# DUF3617 Family Protein from Burkholderiales: Sequential Substitutions in a Three-Helix Minibinder

The target is a DUF3617 family protein from Burkholderiales; the sequence used may be one domain of it.

Target sequence: MKITPLAALAMGIVLSSGASSQDSTRTKLAERHPLVGTWRIDIPELKCFEEYEIRPDGTKSSVSGAERNESEFAISPAPGGTGVYKWTDKITKTNGKPDCSGATATRGHVAVSYVRLHSSGKKFFLCRSEDMKSCFAEVQKVK

Starting binder sequence: QEAEELIEEIEELIDEMKGHPEQERKAAEKALQKLKEAAANPNSSDGSGMSPAEIRRQLRALRVMVLRFLSRHQ

Predicted starting complex, target first:
Amino acid sequence: MKITPLAALAMGIVLSSGASSQDSTRTKLAERHPLVGTWRIDIPELKCFEEYEIRPDGTKSSVSGAERNESEFAISPAPGGTGVYKWTDKITKTNGKPDCSGATATRGHVAVSYVRLHSSGKKFFLCRSEDMKSCFAEVQKVK
Amino acid sequence: QEAEELIEEIEELIDEMKGHPEQERKAAEKALQKLKEAAANPNSSDGSGMSPAEIRRQLRALRVMVLRFLSRHQ
């Protein structure tokens, strides 16, 4: 009975297990979380745009060309504290129509991407990896 | 010079599209080939020519499109 407060410091390991109750396909956000809102990227050379509504309940609506999707997402901070989030996105509904690239989505498909929030809170960057040099597109907050 | 670097990068990205439905890869290849031809023939006098700035802008848009495809469809 002498396993004491120092073993309780090992209970910090318990804090790391706090994510065990979270569905890996869905992350809830505070209502004032910077990512909550409506976001847009214009591709004027293709006469096209993409728009996303990111909601606190871990759901997202997306528009890309004729495509209309619903998805559930999970996010986690990248190791090393870079401010890049790993975004896992599972499509739950699609209208089956082409996006800006001419591609269609498949219900149940899971995609992984990376998101870096700009300090202004008014834009985020889409990235291929946790490396900040891998960012390739800028997405603007609408409202 | 920047156009040459963009073309090389887009070619590598298009190669990554293999294993996905062919239609999107072929569309990207066709778009890239048109821009490569425009870059090789900058003083087409019949109004079909594109300025170097326009070519770079179109290459950047194509790069974004291919990267979006790859991120969404792996």

All structures and all outcomes in this document are computational predictions, not experimental measurements.

## 1. R68→W

Position 68 lies on the binder's third helix. The substitution R68→W is superior by the score, and the candidate becomes the current lead. In the starting design, R68 forms a salt bridge with the target's E50, hydrogen-bonds to Y52 and rests against L126 and F136. W68 gives up the salt bridge but keeps a hydrogen bond to E50, and it covers a wider patch: I41, I43, E50, L126, F136 and A137. The binder also shifts, bringing its V64 against the target's E45 and L46. A likely reason is that the large aromatic side chain suits this mostly nonpolar surface better than a charged one.

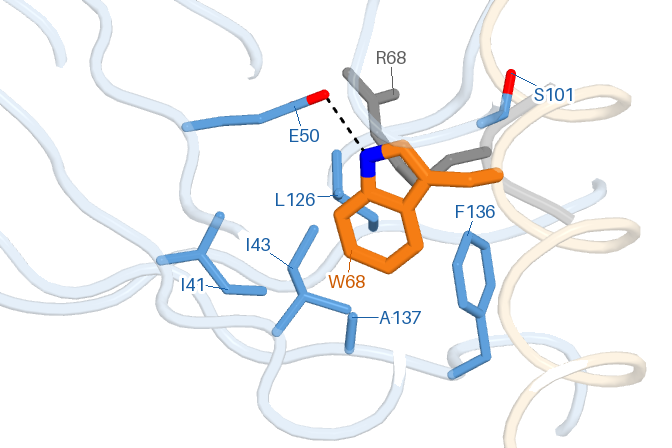
R68→W in close-up, with the old side chain in gray, the new one in orange and target residues including I43, E50, L126 and F136 in blue. In every panel, a dashed line is a polar contact in that particular model; a bond that most other predictions lack is treated as absent in the text.

## 2. Q74→L

Position 74 sits in the loop at the binder's C-terminal end. The substitution Q74→L underperforms the current lead in silico and is not carried forward. Q74 makes only marginal contact with the target's V112, S113, Y114 and R128, and the model finds no confident placement for L74. Leucine cannot hydrogen-bond through its side chain, which may matter beside polar neighbors, but contacts this slight do not fully explain the result.

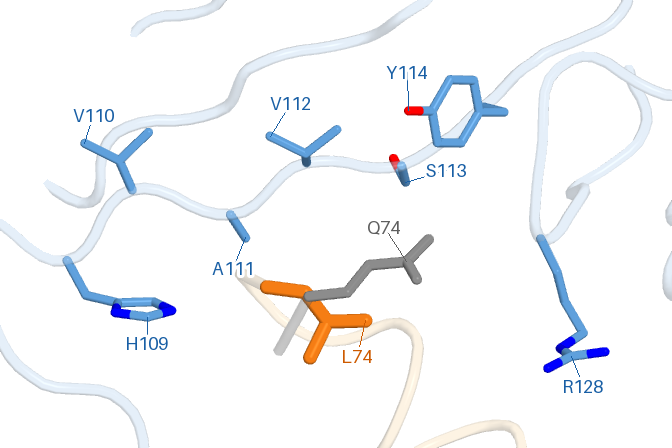
Q74→L, with the variant laid onto the earlier design's pose, near target residues V112, S113, Y114 and R128.

## 3. E24→N and L67→A

This candidate pairs E24→N on helix 2 with L67→A on helix 3. It is inferior by the score, so the current lead stands. E24 has no stable contact with the target in the lead, whereas L67 lies against the target's F136. Neither replacement is placed with confidence. Alanine offers much less nonpolar surface to F136 than leucine does, which probably contributes, though the pair leaves the two effects unseparated.

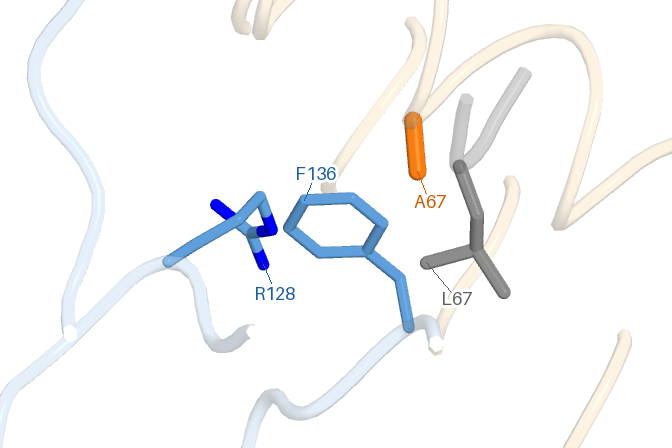
L67→A in close-up, with target residues R128 and F136.

## 4. L13→V and S71→M

Here L13→V on helix 1 is combined with S71→M on helix 3. The predicted binding is essentially unchanged, and the current lead is kept. V13 stays at the edge of the target's R128, just as L13 does. At position 71, contact moves from F136 to S113 and L126. The pose shifts too: the binder's R63 reaches F136 and Q74 hydrogen-bonds to the backbone of V112, while V64 leaves E45 and L46, and M65 leaves S101. These gains and losses may roughly cancel.

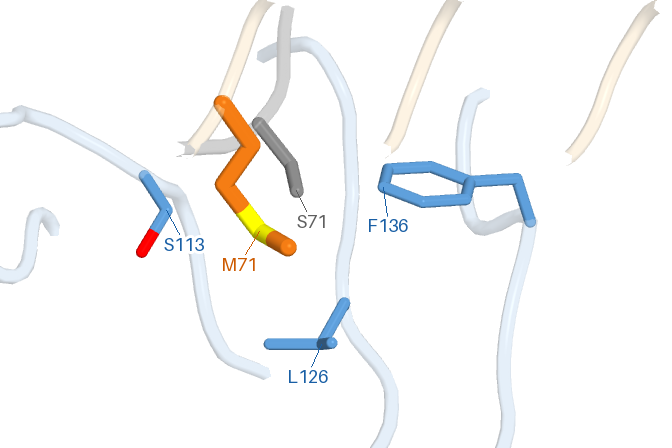
S71→M in close-up, with target residues S113, L126 and F136.

## 5. L13→F and Q74→R

The substitutions are L13→F on helix 1 and Q74→R in the C-terminal loop. Together they are predicted to weaken binding, and the candidate is set aside. Both original residues touch the target only lightly, L13 at R128 and Q74 at V112, S113, Y114 and R128. Neither new side chain settles into a confident position. Placing a positive charge near the target's R128 could be unfavorable, but uncharged leucine at 74 also ranks lower, so charge cannot be the whole story.

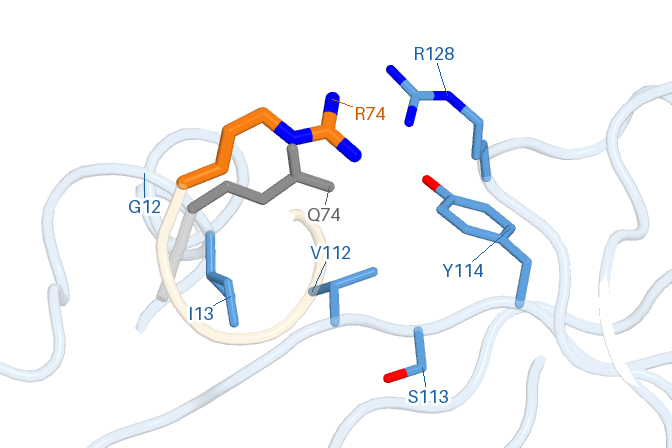
Q74→R in close-up, with target residues including V112, S113, Y114 and R128.

## 6. E16→H and R72→I

This candidate carries E16→H on helix 1 and R72→I on helix 3. It is far inferior by the score, and the current lead remains in place. E16 forms a salt bridge with the target's R128, and R72 forms salt bridges with E50, E67 and D99. In the variant, neither H16 nor I72 has a confident placement. Isoleucine carries no charge to answer three acidic residues, and histidine cannot supply glutamate's negative charge. Losing these charge pairs plausibly accounts for the large drop, although the share due to each position is unknown.

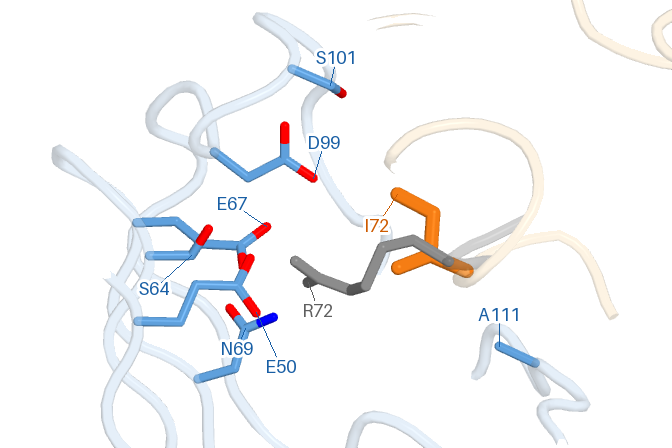
R72→I, with the variant laid onto the earlier design's pose, near target residues E50, E67 and D99.

## 7. E24→L and A61→V

E24→L on helix 2 joins A61→V on helix 3. The score hardly separates this candidate from the current lead, which is retained. Position 24 lacks a stable target contact with either residue, and V61 rests on the target's E45 as A61 does. Around them the pose shifts: the binder's L67 gains S134, L70 gains R128 and Q74 hydrogen-bonds to the backbone of V112, but V64 loses E45 and L46, and M65 loses S101. The edited positions themselves change little, which fits the flat result.

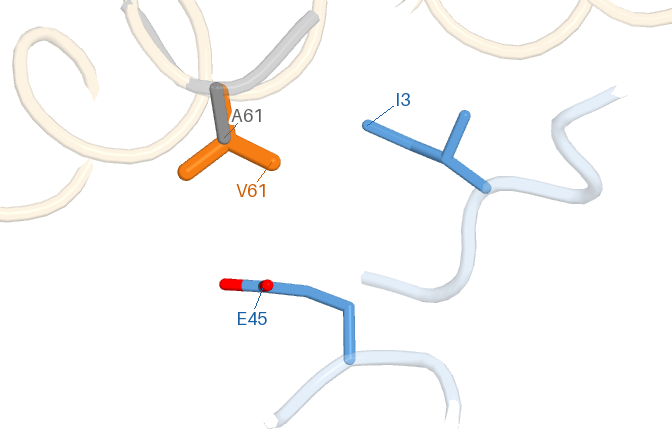
A61→V, with the old binder laid onto the new pose, near target residues I3 and E45.

## 8. L13→Q and M65→Y

The next pair is L13→Q on helix 1 and M65→Y on helix 3. It underperforms in silico, and the current lead stays as it was. L13 only skirts the target's R128, while M65 packs against S101. Neither Q13 nor Y65 is confidently placed. Tyrosine is bulkier and more rigid than methionine, so it may fit poorly at position 65, but the contribution of L13→Q cannot be ruled out.

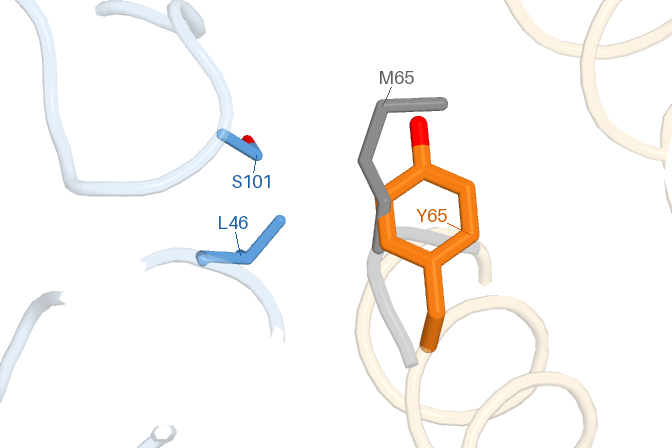
M65→Y in close-up, with target residues L46 and S101.

## 9. E16→Q and Q74→Y

This candidate combines E16→Q on helix 1 with Q74→Y in the C-terminal loop. The modelled interaction gets weaker, and neither substitution is kept. E16 has its salt bridge with the target's R128; Q74 has only light contacts around V112, S113, Y114 and R128. The model places neither replacement confidently. Glutamine is close to glutamate in size but neutral, so it cannot keep the salt bridge, a likely part of the loss.

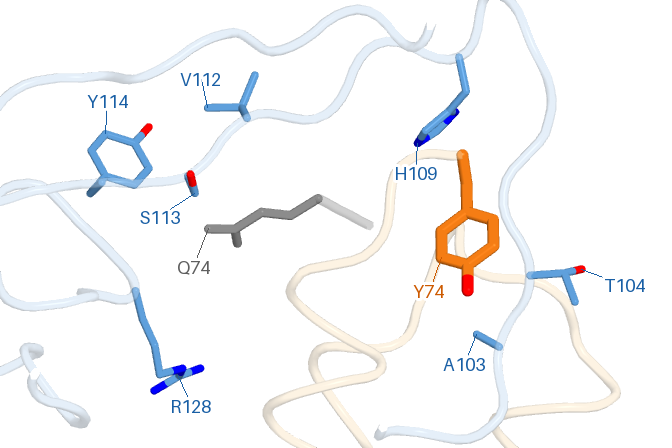
Q74→Y, with the variant laid onto the earlier design's pose, near target residues including H109, V112, Y114 and R128.

## 10. P21→N and M65→L

P21→N lies in the loop before helix 2, and M65→L lies on helix 3. The pair outperforms the current lead in silico and replaces it. Position 21 has no stable target contact before or after. At position 65, the contact changes from the target's S101 to L46, within a different overall pose. Leucine against leucine is a good nonpolar match, which may help, but the new pose and the second substitution prevent a firm assignment.

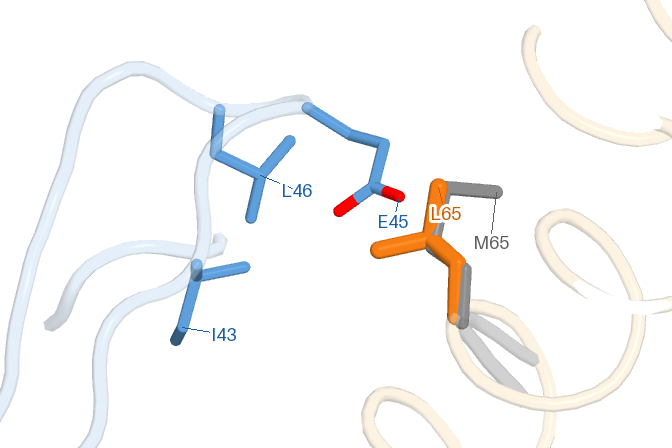
M65→L, with the old binder laid onto the new pose, near target residues I43, E45 and L46.

## 11. Q23→R and A28→F

Both substitutions, Q23→R and A28→F, are on helix 2. They are predicted to strengthen binding, and the candidate becomes the current lead. Q23 has no stable target contact, while the side chain of R23 hydrogen-bonds to the backbone of G102. Position 28 does not touch the target in either version. Elsewhere the binder's E24 and F69 gain contact with A103 and W68 regains its hydrogen bond to E50, while Q74 loses its hydrogen bonds to H109 and V112. The longer, charged arginine may help by reaching the target, but the effect of F28 is not isolated.

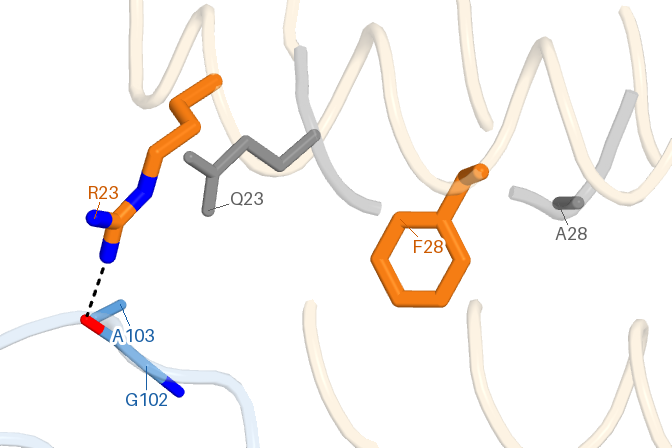
Q23→R and A28→F in close-up, with target residues G102 and A103.

## 12. V64→P and R72→K

On helix 3, V64→P is paired with R72→K. The result is far inferior by the score, and the current lead is unchanged. V64 packs on the target's F136, whereas P64 only grazes C135 and F136. K72 keeps the salt bridge with E50 but loses those with E67 and D99, along with the backbone hydrogen bond to H109. The binder's E24, A61 and W68 also lose contacts. Proline generally disrupts helices, a plausible cause of such widespread losses, though the pair does not prove it.

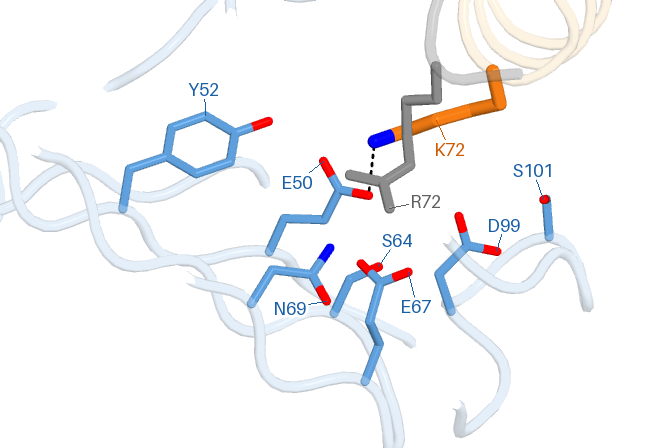
R72→K in close-up, with target residues including E50, S64, E67 and D99.

## 13. E24→R and F69→L

E24→R is on helix 2 and F69→L on helix 3. The candidate underperforms by a wide margin in silico, and the current lead holds. E24 packs on the target's A103; R24 instead packs on S101 and hydrogen-bonds to its backbone. F69 touches S101 and A103, but L69 keeps only S101. N21 gains a hydrogen bond to the backbone of S101, while A61 loses E45, W68 loses its hydrogen bond to E50 and R72 loses its backbone hydrogen bond to H109. Leucine's smaller, non-aromatic side chain may cover this loop less well, but the pair hides each residue's share.

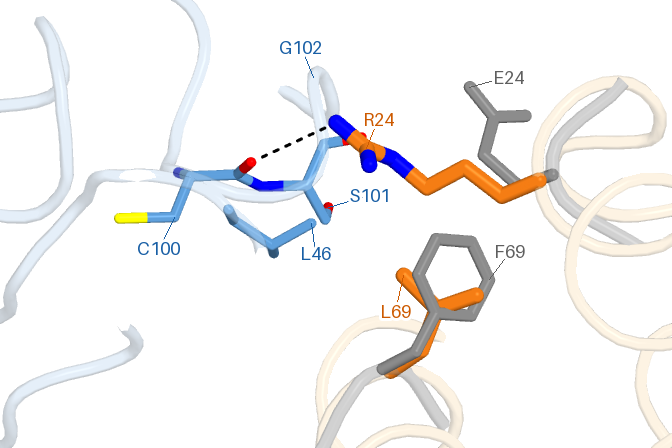
E24→R and F69→L, with the old binder laid onto the new pose, near target residues L46, C100, S101 and G102.

## 14. E24→D and R63→M

This candidate joins E24→D on helix 2 with R63→M on helix 3. Predicted binding weakens greatly, and the current lead is retained. D24 barely reaches the target's S101, where E24 packs on A103. R63 hydrogen-bonds to the backbone of K133, while M63 has no stable contact. F69 gains L46 and H73 gains a hydrogen bond to S101, but contacts from A61 to E45, W68 to E50 and F69 to A103 disappear. Aspartate's shorter side chain and methionine's lack of polar reach could both contribute.

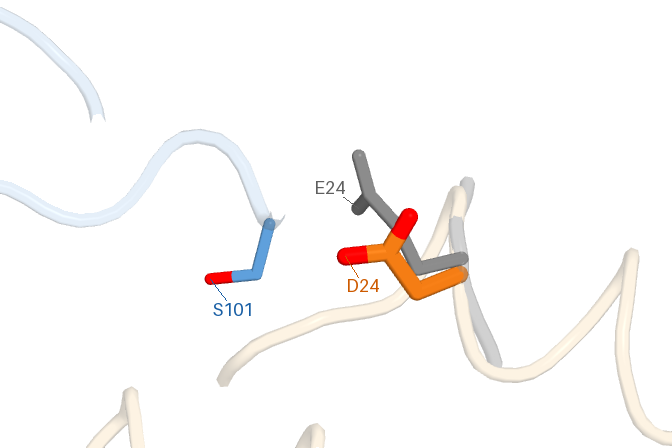
E24→D, with the old binder laid onto the new pose, near target residue S101.

## 15. Q58→K

Q58→K is a single substitution on helix 3. It scores about the same as the current lead, which is kept. Neither Q58 nor K58 makes a stable contact with the target in these poses. The added positive charge therefore has no evident partner, consistent with its negligible effect.

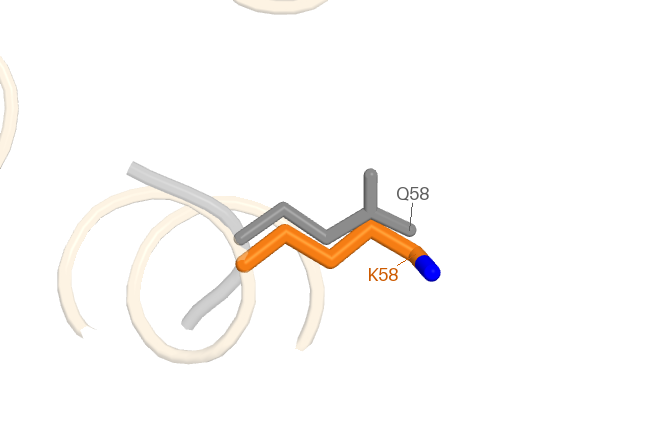
Q58→K in close-up, with no target residue close enough to be drawn.

## 16. E24→K and R63→K

Lysine enters twice, through E24→K on helix 2 and R63→K on helix 3. The candidate is far inferior by the score, and the current lead stays. K24 trades the target's A103 for S101, packing on it and hydrogen-bonding to its backbone. K63 loses the hydrogen bond that R63 makes to the backbone of K133. Since K63 keeps the positive charge, charge alone does not explain that loss, and the contacts do not show which substitution costs more.

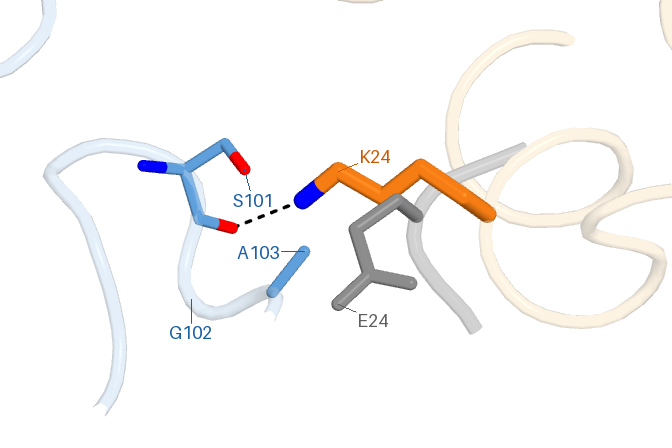
E24→K in close-up, with target residues S101, G102 and A103.

## 17. R72→K and Q74→A

R72→K on helix 3 is combined with Q74→A in the C-terminal loop. This pair is superior by the score and becomes the current lead. K72 retains the salt bridges with the target's E50, E67 and D99 and the backbone hydrogen bond to H109, and it adds a hydrogen bond to S64. Residue 74 stays at the edge of H109 in both versions. Lysine preserves the positive charge this acidic cluster calls for, a plausible basis for the result, though Q74→A may also contribute.

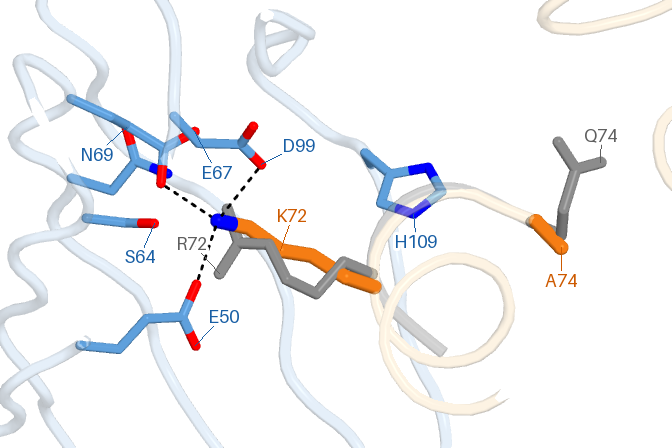
R72→K and Q74→A in close-up, with target residues including E50, S64, E67, D99 and H109.

## 18. V64→P

V64→P is tested here alone, on helix 3. It is far inferior by the score, and the current lead is not replaced. V64 packs on the target's F136, while P64 only brushes C135 and F136. L65 gains E45 and F69 gains L46, but A61 loses E45, and the hydrogen bonds from W68 to E50 and K72 to S64 vanish. Proline's poor fit within a helix probably explains why the damage spreads beyond position 64.

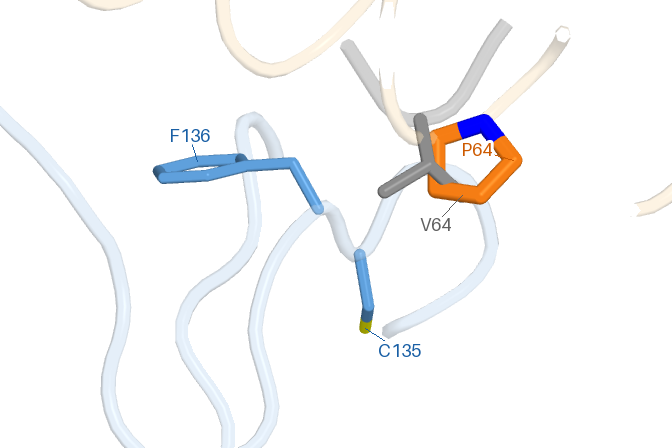
V64→P in close-up, with target residues C135 and F136.

## Final design

The best design overall is the candidate with R72→K and Q74→A, which also carries P21→N, Q23→R, A28→F, M65→L and R68→W. It ranks far above the starting design, and its interface is predicted with confidence.

Final binder sequence: QEAEELIEEIEELIDEMKGHNERERKAFEKALQKLKEAAANPNSSDGSGMSPAEIRRQLRALRVLVLWFLSKHA

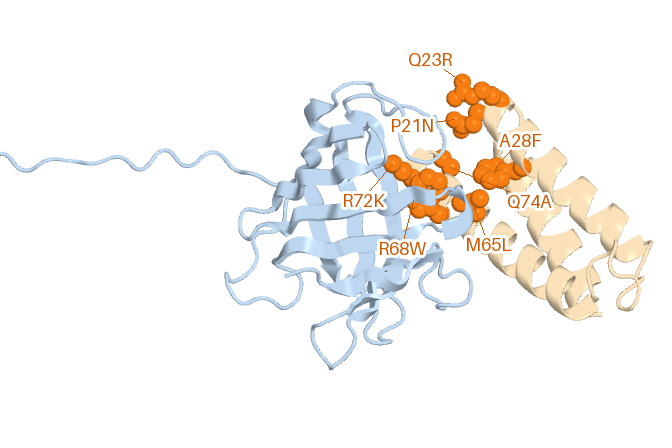
The whole final complex, with the target in pale blue, the binder in pale orange and the side chains that differ from the start as orange spheres.

## What this target wants from a binder

The predictions favor a binder whose third helix carries most of the interface, supported by a negative charge on helix 1. Position 68 wants a large aromatic: tryptophan, tested alone, ranks above arginine, and in the final design it covers I43, L46 and F136 while hydrogen-bonding to E50. Position 72 appears to want a positive charge for E50, E67 and D99, though isoleucine was tried only in a pair. Lysine serves well in the final design, but it does not rescue a helix that also carries V64→P.

Nonpolar side chains suit positions 64, 65 and 67, facing F136 and L46. Proline at 64 is the clearest thing to avoid, since it ranks far lower even alone. Leucine at 65 and the original leucine at 67 are favored, though their alternatives were tested only in pairs. The same doubt applies to keeping glutamate at 16 for R128, arginine at 63 for the backbone of K133, and phenylalanine at 69 beside S101.

Position 24 depends on context: leucine there, paired with A61→V, is neutral in an earlier lead, but arginine, lysine and aspartate all accompany large losses once E24 touches A103. At 74, leucine alone ranks lower, and arginine and tyrosine do so in pairs, while small alanine is accepted alongside R72→K. Position 58 tolerates lysine, so effort is better spent where the helix meets the target.